# Side-chain replacements in a minibinder against a PemK/MazF toxin

The target is a type II toxin-antitoxin system PemK/MazF family toxin from Fructilactobacillus.

Target sequence: MTDEYIPKQKDIIYLDFDPQSGLEIKKRRPALVLSKGDYSERTGLVAVTPITHGQKNHVTSITVKGKEIDGYVNALQFYTFGFRTRHAQYVEKISNRVFIKVMNVIRQIF

Starting binder sequence: MSREDRIIAGIVENTKYEEDDDGAFAIDVDVRRMSDASKAALGSLMFSIFFGKPFSPLEQRVLDAFRAAQ

Predicted starting complex, target first:
């Protein structure tokens, strides 16, 4: 049997941020995929940053606008998750322009 | 203590790291009190994760230190 979906860089996905952790994210939420598909194929993990609504909470928050999903990401907070056990579901892929903006903020910080 | 030890300590002191039973982990970083050397080392690890690159010895030590501090 083959797996249906491998998250790829620049994908917006939904996934379960449950089970319980001290990180205050406890439900199914959209997230921006930061890792390349090769990483996910090799490890079964995906590196993501959650997309949130509401007011920006950090100076490092970056606006993400897609066709289906919009909000903010904080590039200083990211997770790796088992994408199969967390039921990752593809939504859309953001533009290179938006992704480059996110990566530039990360590079400027570090 | 060694230079690398100070770099790693600076990272661990300013990073919230949690890992659960299925190997998922979360990193939340406060860079305001980190030295340039600590920021550079942490950034290097983050980009190795993002682009699927093998970890350098220092990057592996940072990850090991996160797990030990948990």

All structures and binding outcomes here are computed predictions, and none comes from an experiment.

1. Is F51Q+G52K predicted to improve on the starting binder, the initial baseline? Result: No, it is a step backward. In the baseline, binder Phe51 in helix 2 rests against target Gln9, Lys36 and Met103, and the backbone of the following loop residue, Gly52, hydrogen-bonds to target Arg42. The variant cannot be placed reliably on the target, so its contacts are unknown. Losing either the aromatic ring or glycine's backbone freedom could be responsible.

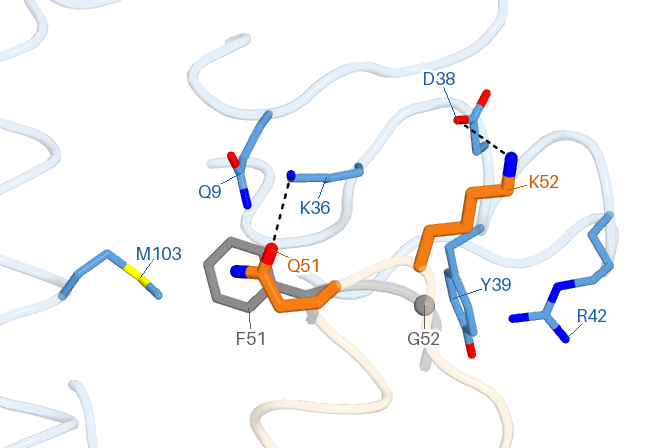
F51Q+G52K near target Gln9, Lys36, Arg42 and Met103, with old side chains in gray, new ones in orange and target residues in blue. These views use one predicted model apiece and draw its polar contacts as dashes; the description keeps to bonds found in a majority of the models.

2. Does D22R make the modelled binder hold the target better? Result: No, predicted binding stays roughly where it was. Binder Asp22, in a loop, only grazes target Arg86, and arginine finds no lasting partner. The salt bridge from binder Asp20 to target Arg86 also disappears, which suggests that it contributes little here.

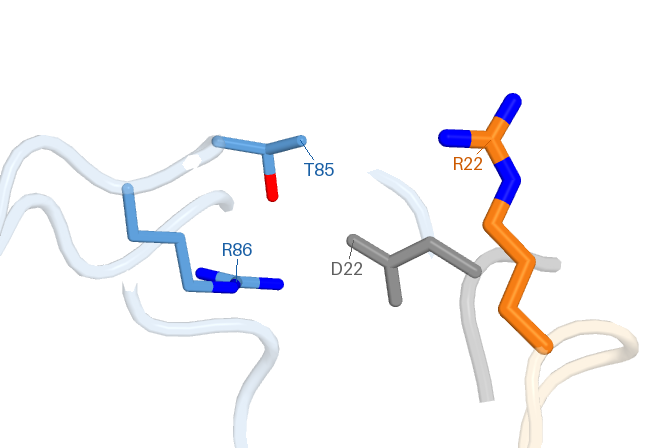
D22R beside target Thr85 and Arg86.

3. Is I27F positive, negative or null for predicted affinity? Result: Null, most likely. Binder residue 27, in strand 2, forms a backbone hydrogen bond with target Phe78 and lies against it, whether it is isoleucine or phenylalanine. Pairing between strands uses main-chain atoms, and the larger ring appears to add nothing useful.

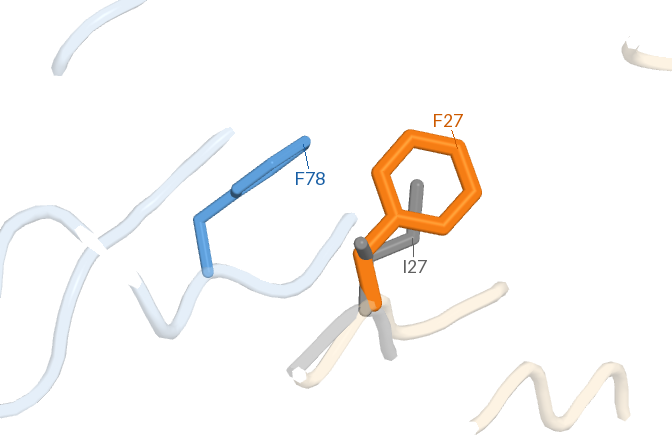
I27F beside target Phe78.

4. Is L42F expected to leave binding unaffected? Result: Yes, essentially unaffected. Leucine and phenylalanine at this position in binder helix 2 both meet target Phe110, so either seems to supply enough nonpolar surface. New contacts elsewhere, including a hydrogen bond from binder Asp28 to target Gln77, bring no clear benefit.

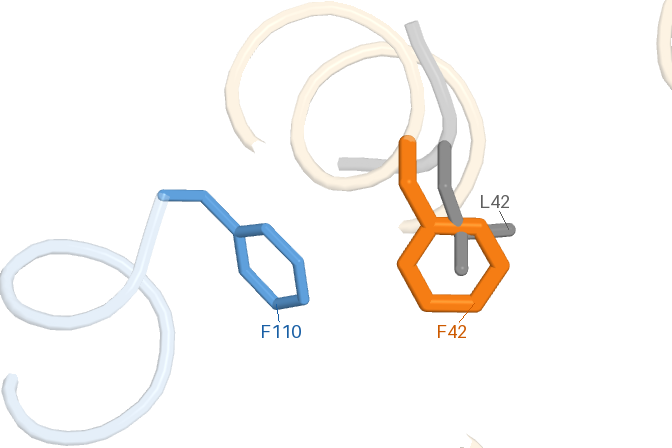
L42F beside target Phe110.

5. Does D20H+A24G help or harm predicted binding? Result: It helps greatly, and this design becomes the baseline. In binder strand 1, residue 20 trades its salt bridge with target Arg86 for contact with target Phe81 and a hydrogen bond to the backbone of target Thr80. In strand 2, binder Ala24 touches Phe81, whereas glycine only brushes target Leu45 and Thr80. Binder Asp22 now settles against target Phe81 and Gly82, hydrogen-bonding to the latter's backbone. Removing the methyl group may let histidine and the loop fit around Phe81, but neither replacement is tested alone.

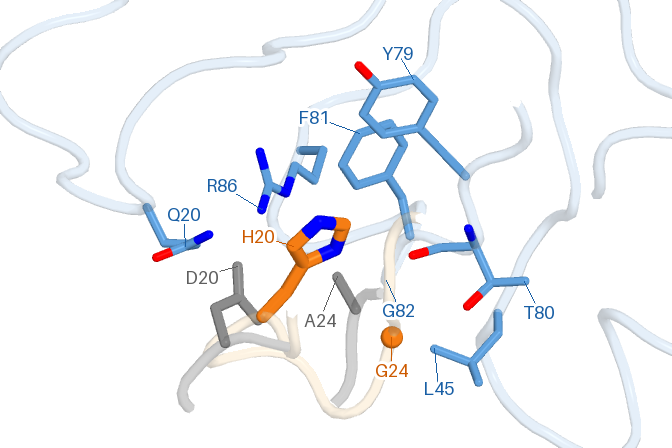
D20H+A24G with target Leu45, Thr80, Phe81, Gly82 and Arg86.

6. Is V29L+K39W a predicted improvement on the baseline? Result: No, it is a large step backward. Binder Val29 in strand 2 pairs with the backbone of target Leu76, and both it and binder Lys39 in helix 2 touch target Phe110. No trustworthy bound arrangement emerges for the variant. Crowding around Phe110 is plausible, although either replacement could be the cause.

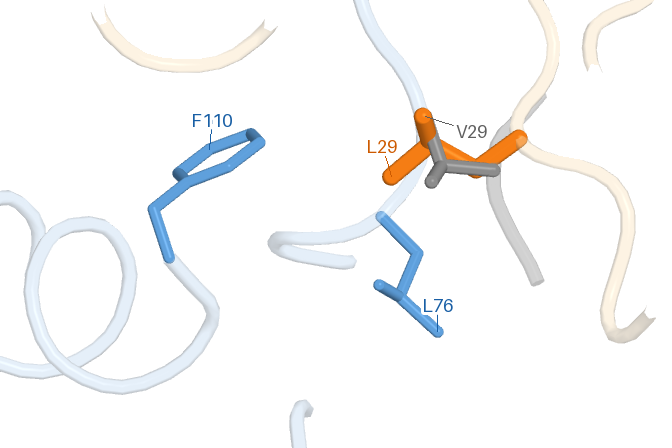
V29L with target Leu76 and Phe110.

7. Does A26F+K39I strengthen computed binding? Result: No, it stays about the same. In binder strand 2, Phe26 keeps alanine's contact with target Tyr79 and also reaches target Gln77. Binder Ile39 meets target Phe110 as lysine does, suggesting that a charge is not essential there. Binder Val31, meanwhile, loses touch with target Ile109.

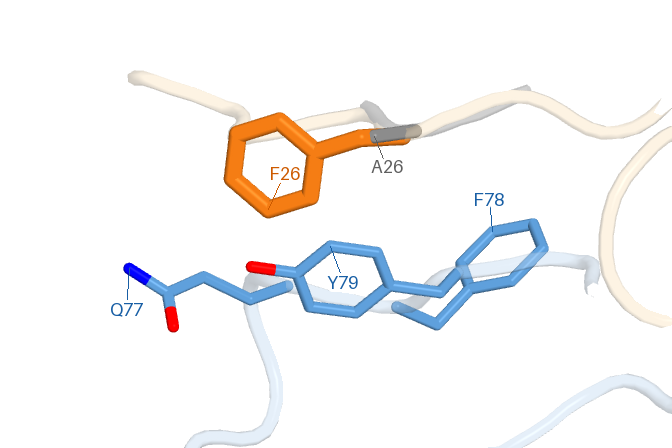
A26F with target Gln77, Phe78 and Tyr79.

8. How does K39V+F50L rate for predicted affinity: positive, negative or null? Result: Strongly negative, most likely. Binder Phe50 in helix 2 occupies a hydrophobic pocket lined by target Leu34, Ala47, Phe78 and Met103. Leucine keeps the backbone hydrogen bond to target Lys36 but no longer reaches Ala47 or Met103. Binder Val39 still touches target Phe110, while binder Val29 and Val31 lose it. An underfilled pocket is a reasonable inference, though K39V may share the blame.

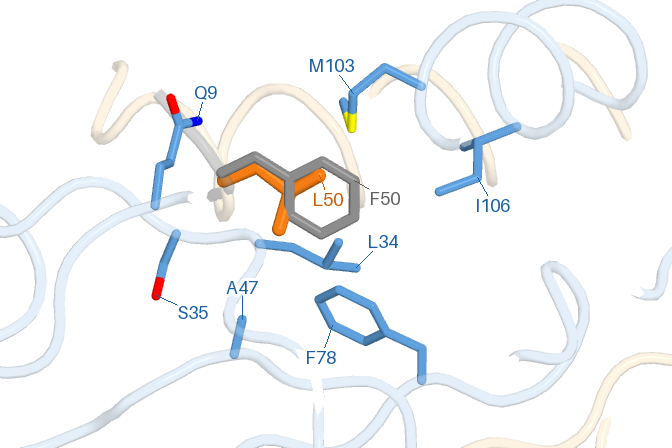
F50L among target Leu34, Ala47, Phe78 and Met103.

9. Would I27L+F51Y leave predicted binding unchanged? Result: No, it rises, and both replacements enter the baseline. Binder Leu27 preserves the backbone pairing and contact with target Phe78, and binder Tyr51 lies against target Gln9, Lys36 and Met103 as phenylalanine does. A hydroxyl may suit those partly polar surroundings, but the contacts neither explain the gain nor show which replacement supplies it.

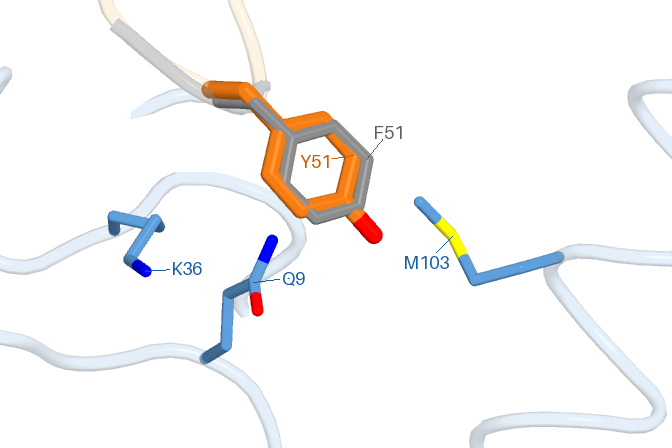
F51Y with target Gln9, Lys36 and Met103.

10. Is F50M expected to help or harm binding? Result: It helps, and this design becomes the baseline. Binder Met50 retains the backbone bond to target Lys36 and contact with target Leu34, Phe78 and Met103, while giving up target Ala47 and Ile106. Its flexible, unbranched chain may fit the pocket more comfortably than a ring while still reaching Met103, which leucine misses in design 8. Elsewhere, binder Asp28 gains a hydrogen bond to target Tyr79, and binder Asp21 comes near the similarly charged target Asp18.

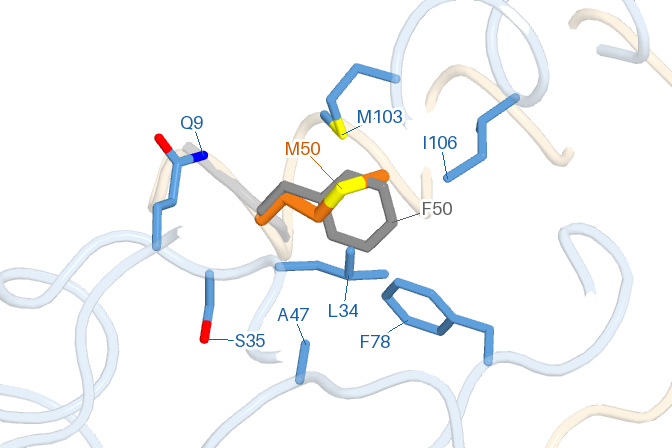
F50M among target Leu34, Ala47, Phe78, Met103 and Ile106.

11. Is D28F predicted to outperform the baseline? Result: No, the two are roughly equal. In binder strand 2, Asp28 hydrogen-bonds to target Tyr79, whereas phenylalanine leans on target Gln77 and Tyr79. The added surface contact may simply offset the lost bond.

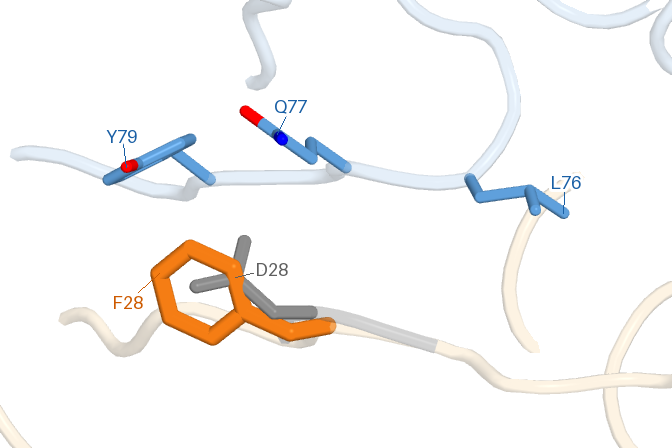
D28F with target Leu76, Gln77 and Tyr79.

12. Does A26F+V29I give the binder a firmer predicted grip? Result: No, it stays roughly where it was. Binder Phe26 again adds contact with target Gln77, while binder Asp28 loses its bond to target Tyr79. Binder Ile29 reproduces valine's backbone pairing with target Leu76 and its contacts with Leu76 and Phe110. Like valine, isoleucine is beta-branched and suits a strand, which may explain why it is tolerated.

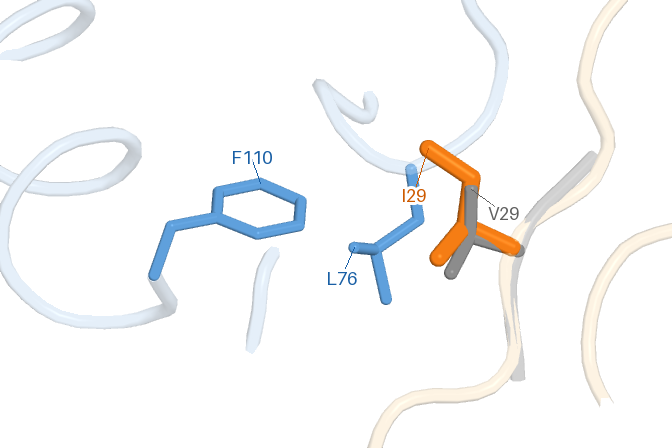
V29I with target Leu76 and Phe110.

13. Is the computed effect of I49V on affinity positive, negative or null? Result: Null, most likely. At this position in binder helix 2, valine touches target Tyr39 and Phe78 just as isoleucine does, so the extra carbon appears dispensable.

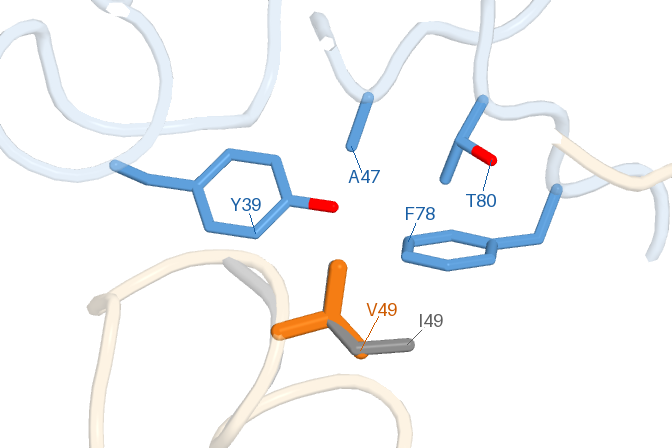
I49V with target Tyr39 and Phe78.

14. Is it true that H20S+F25Y leaves modelled binding unaffected? Result: No, it drops. Binder Ser20 hydrogen-bonds to target Arg86 but lacks histidine's contact with target Phe81 and its bond to the backbone of target Thr80. Binder Asp21 also loses its salt bridge to Arg86. In strand 2, binder Tyr25 keeps phenylalanine's backbone bonds and contact with Thr80. The contacts point toward the loss of histidine, without clearing F25Y.

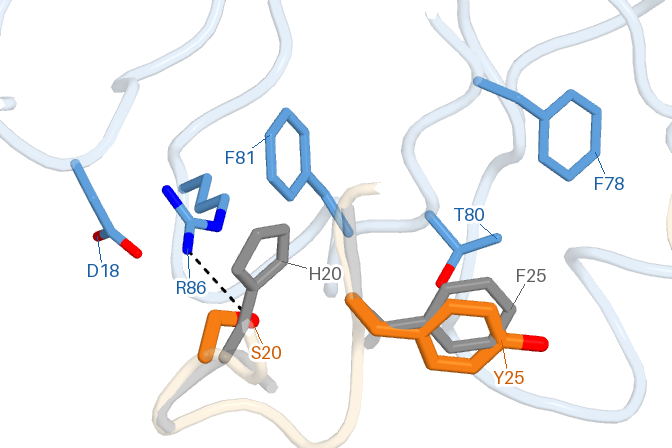
H20S+F25Y with target Thr80, Phe81 and Arg86.

15. Does F25Y+L27W help or harm computed binding? Result: It harms it. Binder residues 25 and 27 still pair with and rest against target Thr80 and Phe78, respectively, although binder Asp28 loses its bond to target Tyr79. These contacts do not clearly explain the decline. Tryptophan may be too bulky where phenylalanine is tolerated, or the tyrosine hydroxyl, shared with design 14, may carry a cost.

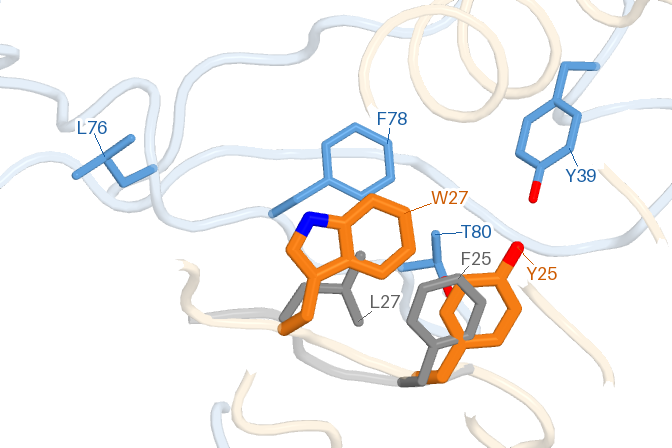
F25Y+L27W with target Tyr39, Leu76, Phe78 and Thr80.

16. Is D22S+F47Q predicted to be an advance on the baseline? Result: No, it is a setback. Binder Asp22, unlike in design 2, is well engaged, touching target Phe81, bonding to the backbone of target Gly82 and forming a salt bridge with target Arg86. Serine merely skims target Leu45. In helix 2, binder Phe47 covers target Met103, Ile106 and Arg107, whereas polar glutamine makes no persistent contact with that largely nonpolar patch. Either loss could account for the outcome.

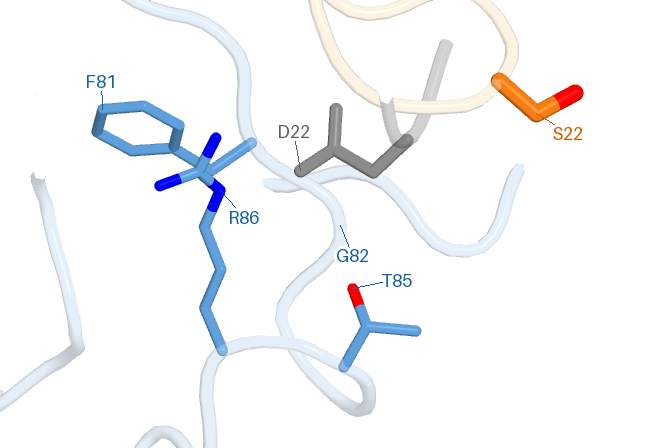
D22S with target Phe81, Gly82 and Arg86.

17. Is M46F+M50Q expected to make the binder stick better? Result: No, predicted binding becomes far worse. In binder helix 2, Phe46 keeps methionine's contacts with target Phe78 and Phe110. Binder Gln50 holds on to target Leu34 and the backbone of Lys36, but loses target Phe78 and Met103. Binder Leu27 and Val29 also lose nonpolar contacts. A polar amide probably suits the hydrophobic pocket poorly, though the bulkier residue 46 may contribute.

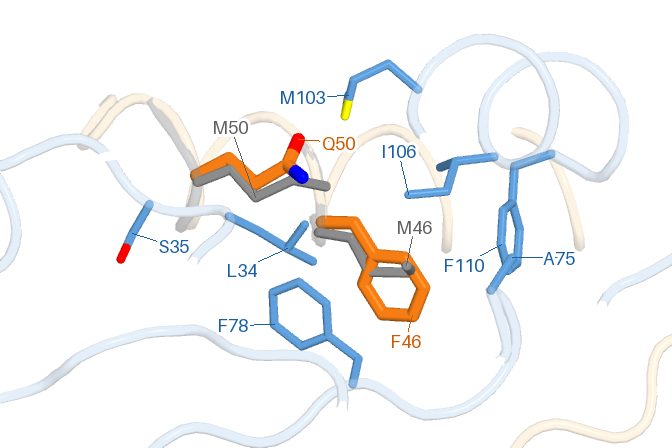
M46F+M50Q among target Leu34, Phe78, Met103 and Phe110.

The best of the series is design 10, which carries D20H+A24G+I27L+F50M+F51Y. It is predicted to bind far better than the starting binder, and its interface is modelled with confidence.

Final binder sequence: MSREDRIIAGIVENTKYEEHDDGGFALDVDVRRMSDASKAALGSLMFSIMYGKPFSPLEQRVLDAFRAAQ

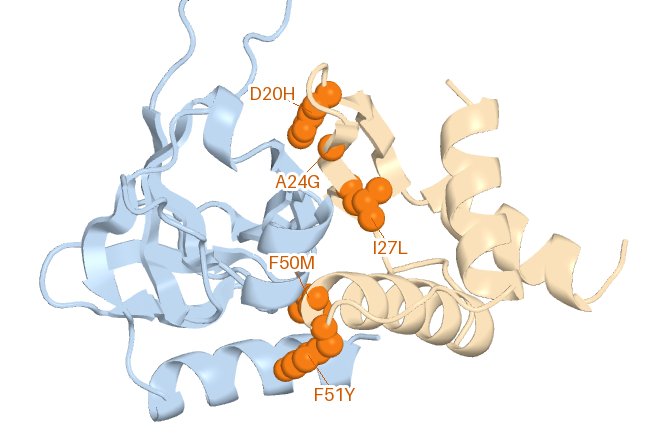
The whole final complex, with the target in pale blue, the binder in pale orange and side chains that differ from the start as orange spheres.

The predictions favor a binder that pairs with the target's strand, joining the backbones of binder residues 25, 27 and 29 to target Thr80, Phe78 and Leu76. Phenylalanine at 25, leucine at 27 and valine or isoleucine at 29 suit this stretch. Nearby, binder His20 and Gly24 are favored as a pair, with binder Asp22 engaging target Phe81, Gly82 and Arg86.

Along binder helix 2, they favor nonpolar side chains. Methionine does best of those tried at 50, reaching target Leu34, Phe78 and Met103. Binder Phe47 covers the target helix around Ile106, and binder Leu42 and Met46 meet target Phe110. An aromatic residue suits binder position 51, where tyrosine hydrogen-bonds to target Gln9 in the final model.

Extra bulk at binder positions 26, 28 and 42 brings no predicted gain. The replacements to avoid are less certain, because each is seen only in a pair. They are leucine or glutamine at 50, glutamine at 47 or 51, lysine at 52, serine at 20 or 22, tyrosine at 25, tryptophan at 27, and leucine at 29 combined with tryptophan at 39.